# A nanobody against an Eikenella DUF4926 protein

Our target is a DUF4926 domain-containing protein from Eikenella corrodens: MPYQLLAVVELIRDIPEHHLPAGARGVIVDIYGQDKYEVEFVGENGETLALLALNGQTDFKQPGKLGKAS

Our starting nanobody is: QVQLVESGGGLVQAGGSLRLSCAASGRTFGIAAYAWFRQAPGKEREFVAAVAASGKTHYADSVKGRFTISRDNAKNTVFLQMNSLKPEDTAVYYCAALVVFLLPTSGGGELYWGQGTQVTVSS

The site is mostly strands, with hydrophobic residues such as Leu6, Val8, Val27 and Val29 beside charged Arg25, Asp30, Glu38 and Glu40. All three of the binder's CDR loops reach it. Numbering is sequential along each chain, with no antibody scheme. Every structure and binding effect we discuss is computed, and none is measured.

## CDR2 and its neighbouring loops

We begin with Ala50Trp, and predicted affinity goes up. In CDR2, alanine reaches only target Leu6, while tryptophan spans Leu5, Leu6 and Val29. Nearby contacts shift too, but the broad ring covering a hydrophobic patch is the likely benefit. This becomes the current lead.

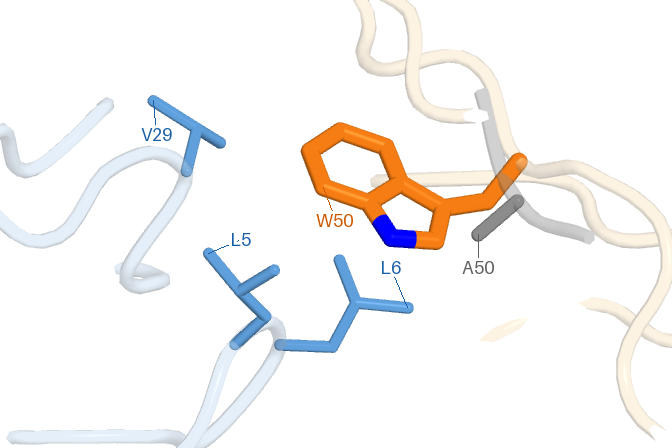
Ala50Trp beside target Leu5, Leu6 and Val29, with the old side chain gray, the new one orange and target residues blue. In every panel, a dashed line is a polar contact in that particular model; some don't hold up in repeat predictions, and the text doesn't count them.

Note that Ile31Pro+Leu98Ile+Pro104Tyr+Leu111Phe greatly weakens predicted affinity. In CDR3, Leu98 rests against target Leu6, Val8 and Val27, whereas isoleucine, branching nearer the backbone, only grazes Leu6 and Val27. The other replacements make little or no contact. Lost packing may matter, though we cannot separate the four, and we keep the current lead.

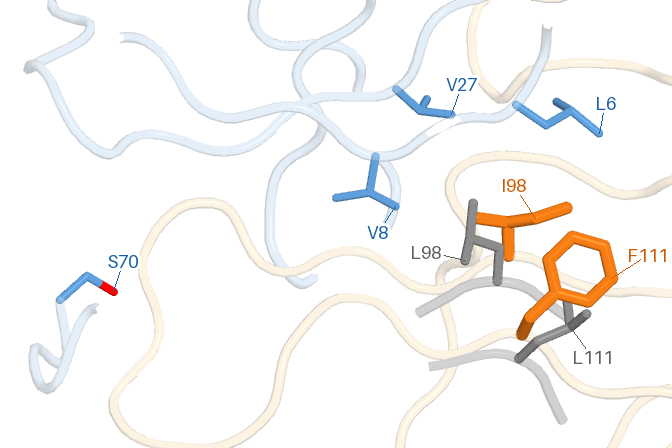
Leu98Ile and Leu111Phe, with target Leu6, Val8, Val27 and Ser70.

The thing to know about Trp50Tyr+Gly108Asp is that it leaves the modelled interaction about as strong. Tyrosine covers the same patch and hydrogen-bonds to the backbone of target Val29, while Asp108 forms a salt bridge with target Arg25. Either aromatic seems to suit position 50, but the added polar contacts bring no net gain. Tryptophan and glycine stay.

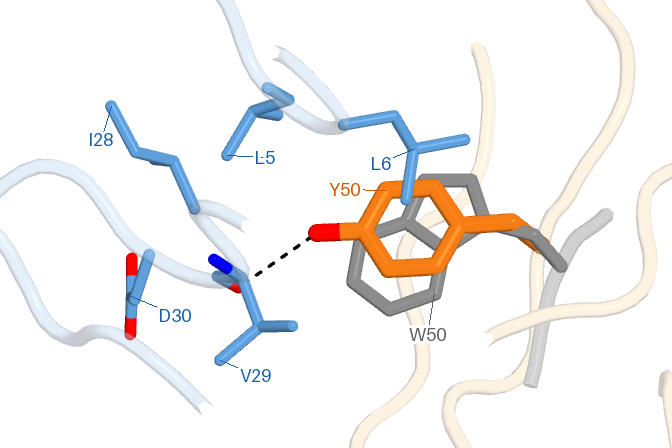
Trp50Tyr, with target Leu5, Leu6, Ile28, Val29 and Asp30.

For Ile31Leu+Phe101Pro, predicted affinity rises sharply. Position 31 only brushes target Val42, and now Gly46, while position 101 skims Arg25 before and after. Elsewhere, binder Leu102 gains target Leu20, and binder Leu98 and Val100 lose Val27. Proline might favor a useful CDR3 shape, but the contacts do not explain so large a gain. We carry both replacements forward.

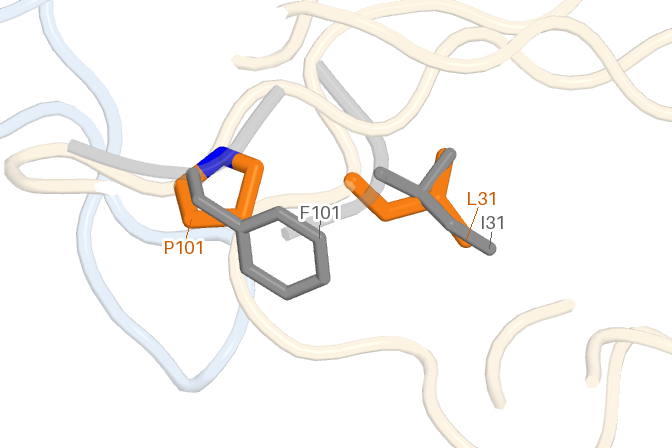
Ile31Leu and Phe101Pro, with no target residue close enough to draw.

## The middle of CDR3 and the flanking loops

Now Thr28Trp+Ala32Ser+Leu102His+Leu103Ser, which weakens predicted affinity. Leu102 sits among target Leu20, Ala24, Phe41 and Leu49, its backbone hydrogen-bonded to that of Arg25. Histidine gives all this up for Glu44 and the Val42 backbone. Ser103 loses leucine's hold on target Pro21 and Ala24. In CDR1, Ser32 settles against target Val42 and Trp28 stays peripheral. Losing both leucines is the plausible cost, and the current lead stands.

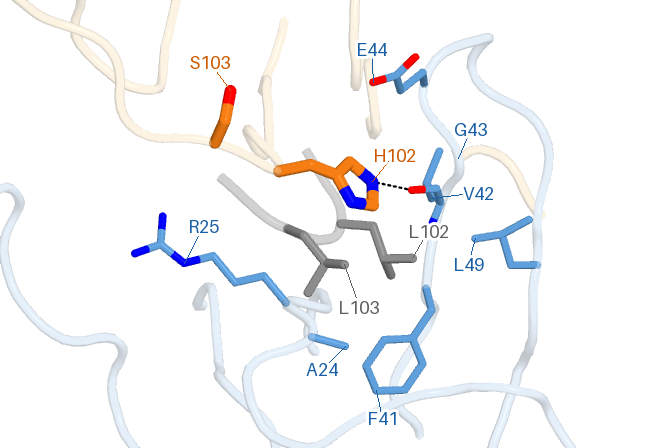
Leu102His and Leu103Ser, with target Ala24, Arg25, Phe41, Val42, Glu44 and Leu49.

With Ala52Trp+Val100Leu, the modelled interaction is far weaker, and no reliable bound arrangement emerges. In the current lead, Ala52 lies lightly against target Val29 and Glu40, and Val100 fits against Val8 and Arg25. Both replacements add bulk, so crowding is possible, but we cannot locate it. We keep neither.

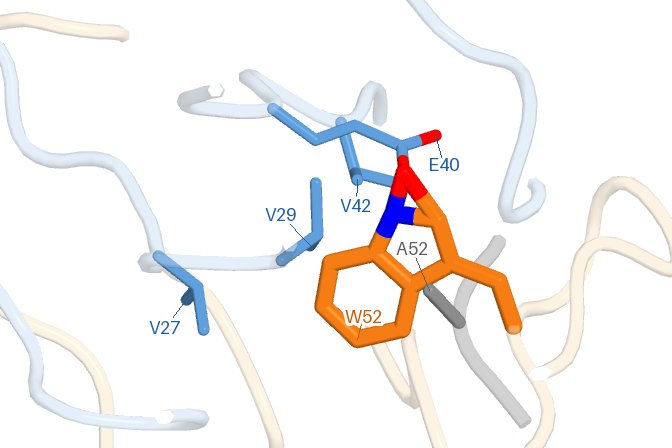
Ala52Trp, with target Val27, Val29, Glu40 and Val42.

For Gly30Gln+Leu31Trp+His58Met+Gly108Asp, predicted affinity drops sharply. Gln30 only grazes the target's Glu44 loop, Trp31 loses leucine's light contact, and Met58 meets target Leu5 as histidine does. This time Asp108 lies against target Gly67, with no salt bridge. Binder Ala33 and Leu98 lose target Leu6 and Val8 respectively, though other contacts form. No single cause stands out, and we set this candidate aside.

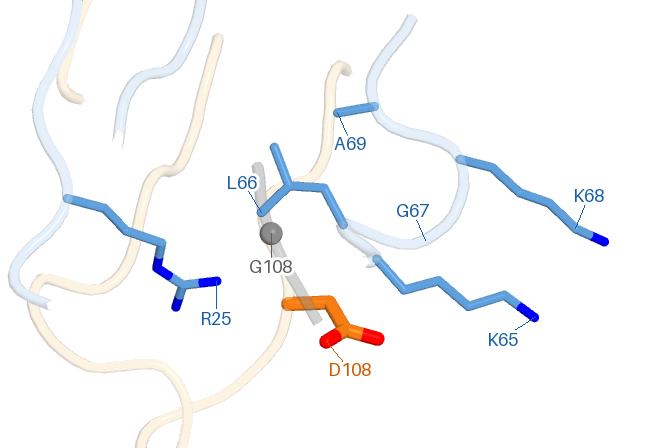
Gly108Asp, with target Arg25, Lys65, Leu66, Gly67, Lys68 and Ala69.

Note that Gly30Arg+His58Tyr+Leu102Tyr+Gly109Tyr greatly reduces predicted affinity. Tyr102 keeps target Leu20, Leu49 and the backbone bond to Arg25, but trades Ala24 and Phe41 for Gly43. Binder Leu103 and Pro104 also lose packing. Tyr109 reaches target Val8 and Pro63, Tyr58 keeps Leu5, and Arg30 hardly engages. The ring at 102 may fit less well than leucine, though it is not tested alone. The current lead stays.

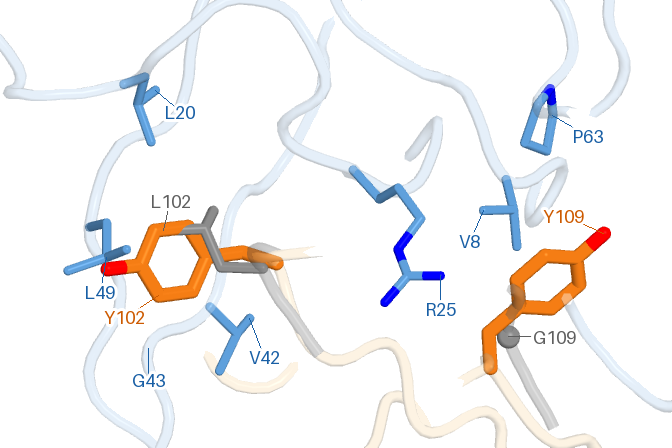
Leu102Tyr and Gly109Tyr, with target Val8, Leu20, Arg25, Val42, Gly43, Leu49 and Pro63.

## Around target Glu40 and the outer loops

The thing to know about Ser54Asn is that it leaves the modelled interaction essentially alone. Both CDR2 residues hydrogen-bond to target Glu40 through side chain and backbone. Asparagine adds packing against Glu40 and Leu51 but loses a bond to Thr48, apparently an even trade. Serine stays in the current lead.

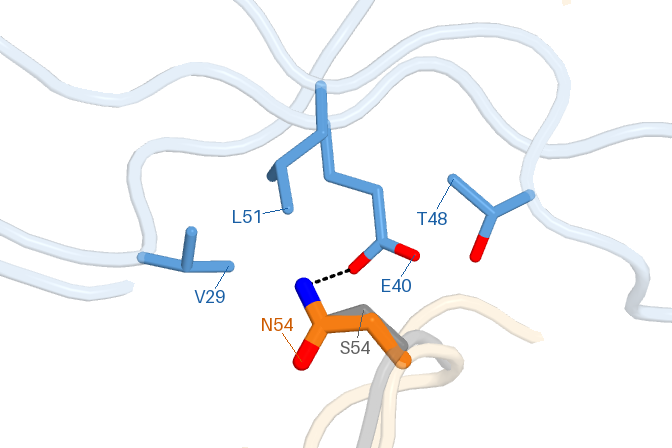
Ser54Asn, with target Val29, Glu40, Thr48 and Leu51.

For Phe29Met+Ser54Asn+Gly107Asp+Glu110Thr, predicted affinity goes up. Gly107 has a backbone bond to target Arg25, whereas aspartate lies against Lys65 and Leu66 and hydrogen-bonds to the backbones of Leu66 and Gly67. Binder Pro104 reaches Leu66 too. Met29 keeps phenylalanine's contact with target Glu44, Thr110 brushes Val8, and Asn54 behaves as before. Since Ser54Asn alone is neutral, the new CDR3 contacts are an attractive, unproven explanation. All four join the current lead.

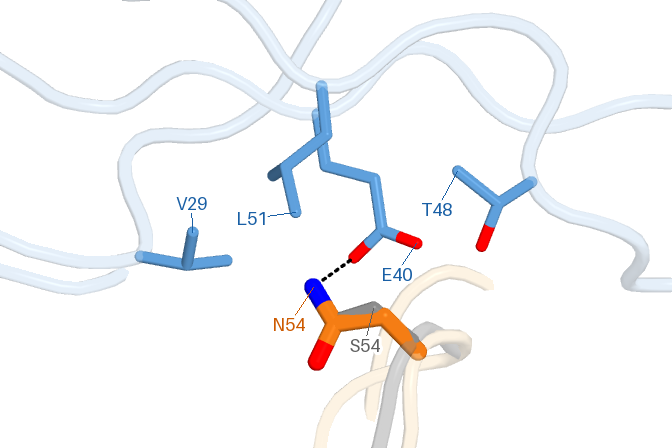
Ser54Asn in this combination, with target Val29, Glu40, Thr48 and Leu51.

Next, Met29Phe+Ala52Val+His58Asn+Pro101Asp weakens predicted affinity. Val52 meets target Val29 more fully and Phe29 keeps Glu44, but Asn58 loosens the contact with Leu5. Asp101, like proline, only skims target Arg25. Binder Ala33 and Leu98 both leave target Leu6. Poorer coverage there, or losing proline's rigidity, could be responsible. We keep the current lead.

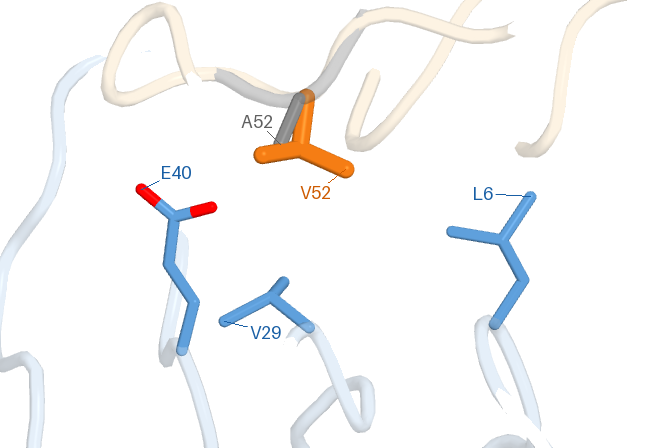
Ala52Val, with target Leu6, Val29 and Glu40.

With Ala53Arg alone, the modelled interaction is much weaker. Alanine sits against target Val42, and arginine extends to Glu40 and Gly46, bonding to the latter's backbone. Yet binder Asn54 loses its side-chain bond to Glu40, and binder Lys56 loses packing against Val29. The long side chain seems to disturb its neighbours, without forming a salt bridge to the nearby acid. Alanine stays.

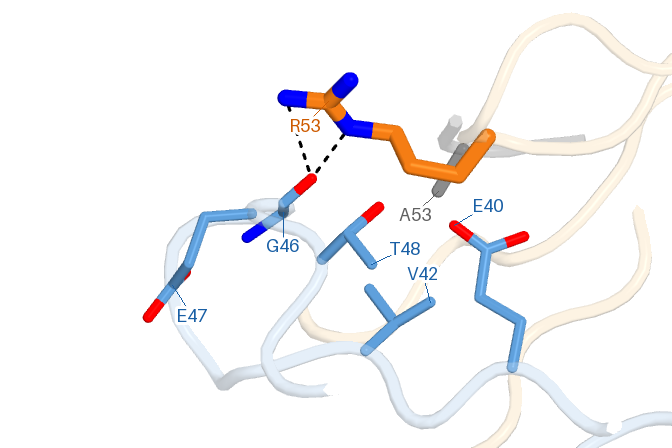
Ala53Arg, with target Glu40, Val42, Gly46, Glu47 and Thr48.

## The hydrophobic patches and the acidic edge

For Leu102Arg+Gly108Ala, predicted affinity falls steeply. Of leucine's target partners, arginine keeps only Leu49, and the backbone bond to Arg25 disappears. Binder Leu103 also leaves target Pro21 and Ala24, while Ala108 makes only glancing contacts. A charged side chain probably suits this hydrophobic pocket poorly, although the pair is not separated. The current lead stands.

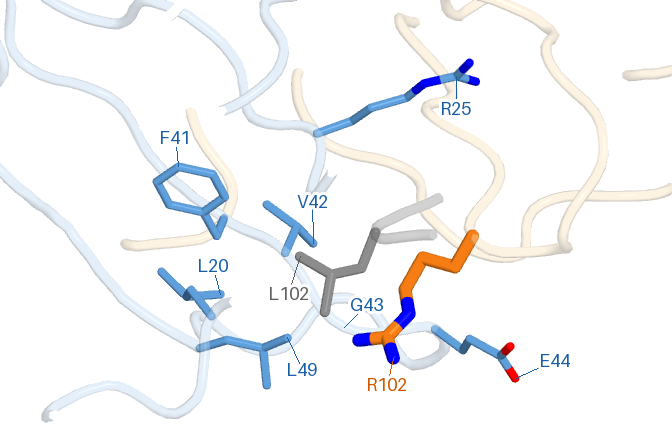
Leu102Arg, with target Leu20, Arg25, Phe41, Val42, Gly43, Glu44 and Leu49.

Note that Ala32Val+Trp50Ala+Asn54Arg+Pro104Leu greatly weakens predicted affinity, leaving no dependable model of the complex. It alters the residues that meet target Val27, the Leu6 patch, Glu40, and Arg25 with Leu66, respectively. Undoing the helpful tryptophan probably contributes, but we cannot apportion the loss. None of these is kept.

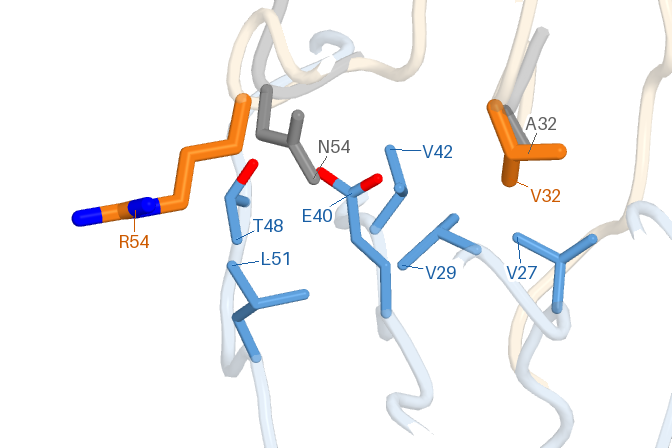
Asn54Arg and Ala32Val, with target Val27, Val29, Glu40, Val42, Thr48 and Leu51.

The thing to know about Lys56Arg is that it leaves the modelled interaction about the same. Lysine forms salt bridges with target Asp30 and Glu38. Arginine keeps the packing and the Asp30 bridge, and exchanges Glu38 for a hydrogen bond to the Val29 backbone. Either positive residue seems to serve, and lysine stays.

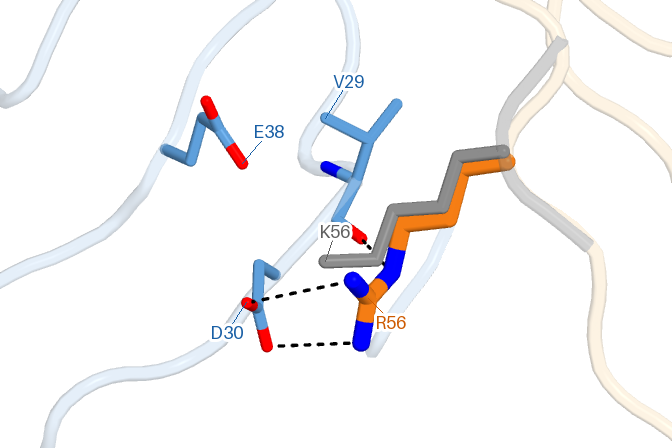
Lys56Arg, with target Val29, Asp30 and Glu38.

For Ala53Lys+Asp107Met, predicted affinity drops sharply, and the binder finds no convincing placement. Lysine puts another long, positive side chain where alanine meets target Val42, and methionine cannot reproduce aspartate's side-chain hydrogen bonding at the target's Leu66 loop. Either could matter, and we keep neither.

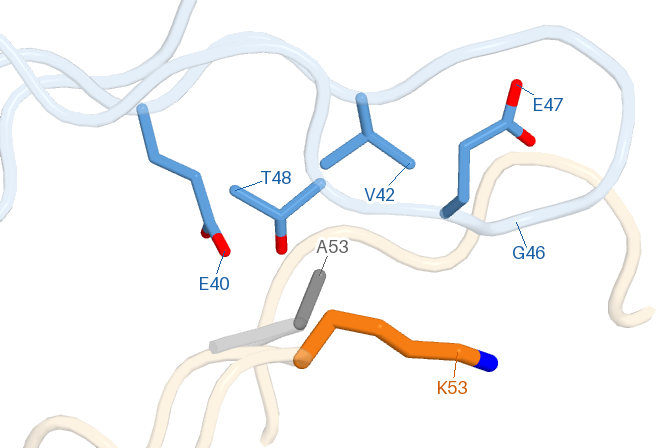
Ala53Lys, with target Glu40, Val42, Gly46, Glu47 and Thr48.

## The interface as a whole

The best design carries Phe29Met+Ile31Leu+Ala50Trp+Ser54Asn+Phe101Pro+Gly107Asp+Glu110Thr. It is predicted to bind far better than the start, with a confidently modelled interface.

Its sequence is: QVQLVESGGGLVQAGGSLRLSCAASGRTMGLAAYAWFRQAPGKEREFVAWVAANGKTHYADSVKGRFTISRDNAKNTVFLQMNSLKPEDTAVYYCAALVVPLLPTSDGGTLYWGQGTQVTVSS

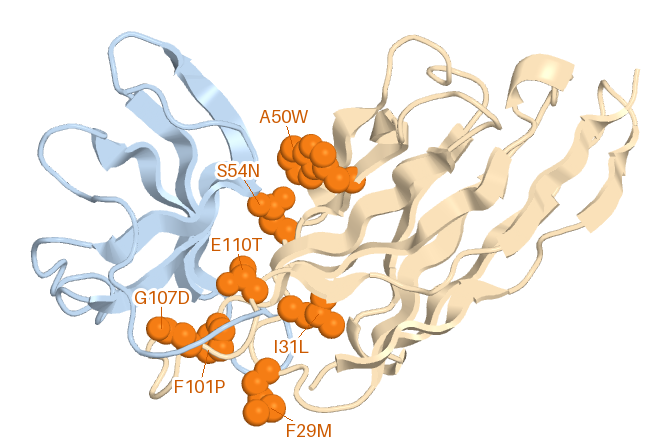
The final complex, with the target pale blue, the binder pale orange and side chains that differ from the start as orange spheres.

So what does this target want? The predictions favor an aromatic at binder position 50, over target Leu5, Leu6 and Val29. In CDR3, they favor keeping Leu98 and Val100 against target Leu6 and Val8, Leu102 in the Phe41 pocket with its backbone paired to Arg25, and Leu103 against Pro21 and Ala24, though that evidence comes from combined replacements.

Around this core, they favor a small residue at binder position 53, serine or asparagine at 54 for target Glu40, and a positive charge at 56 for target Asp30. Leu31 with Pro101 is worth keeping as a pair, as is Asp107 with the replacements that accompany it.

They discourage long, positive side chains at 53 and, less certainly, extra bulk at 52 or 100 and polar or aromatic substitutes for Leu102. An added contact is predicted to be of little use if it costs the packing and hydrogen bonds already in place.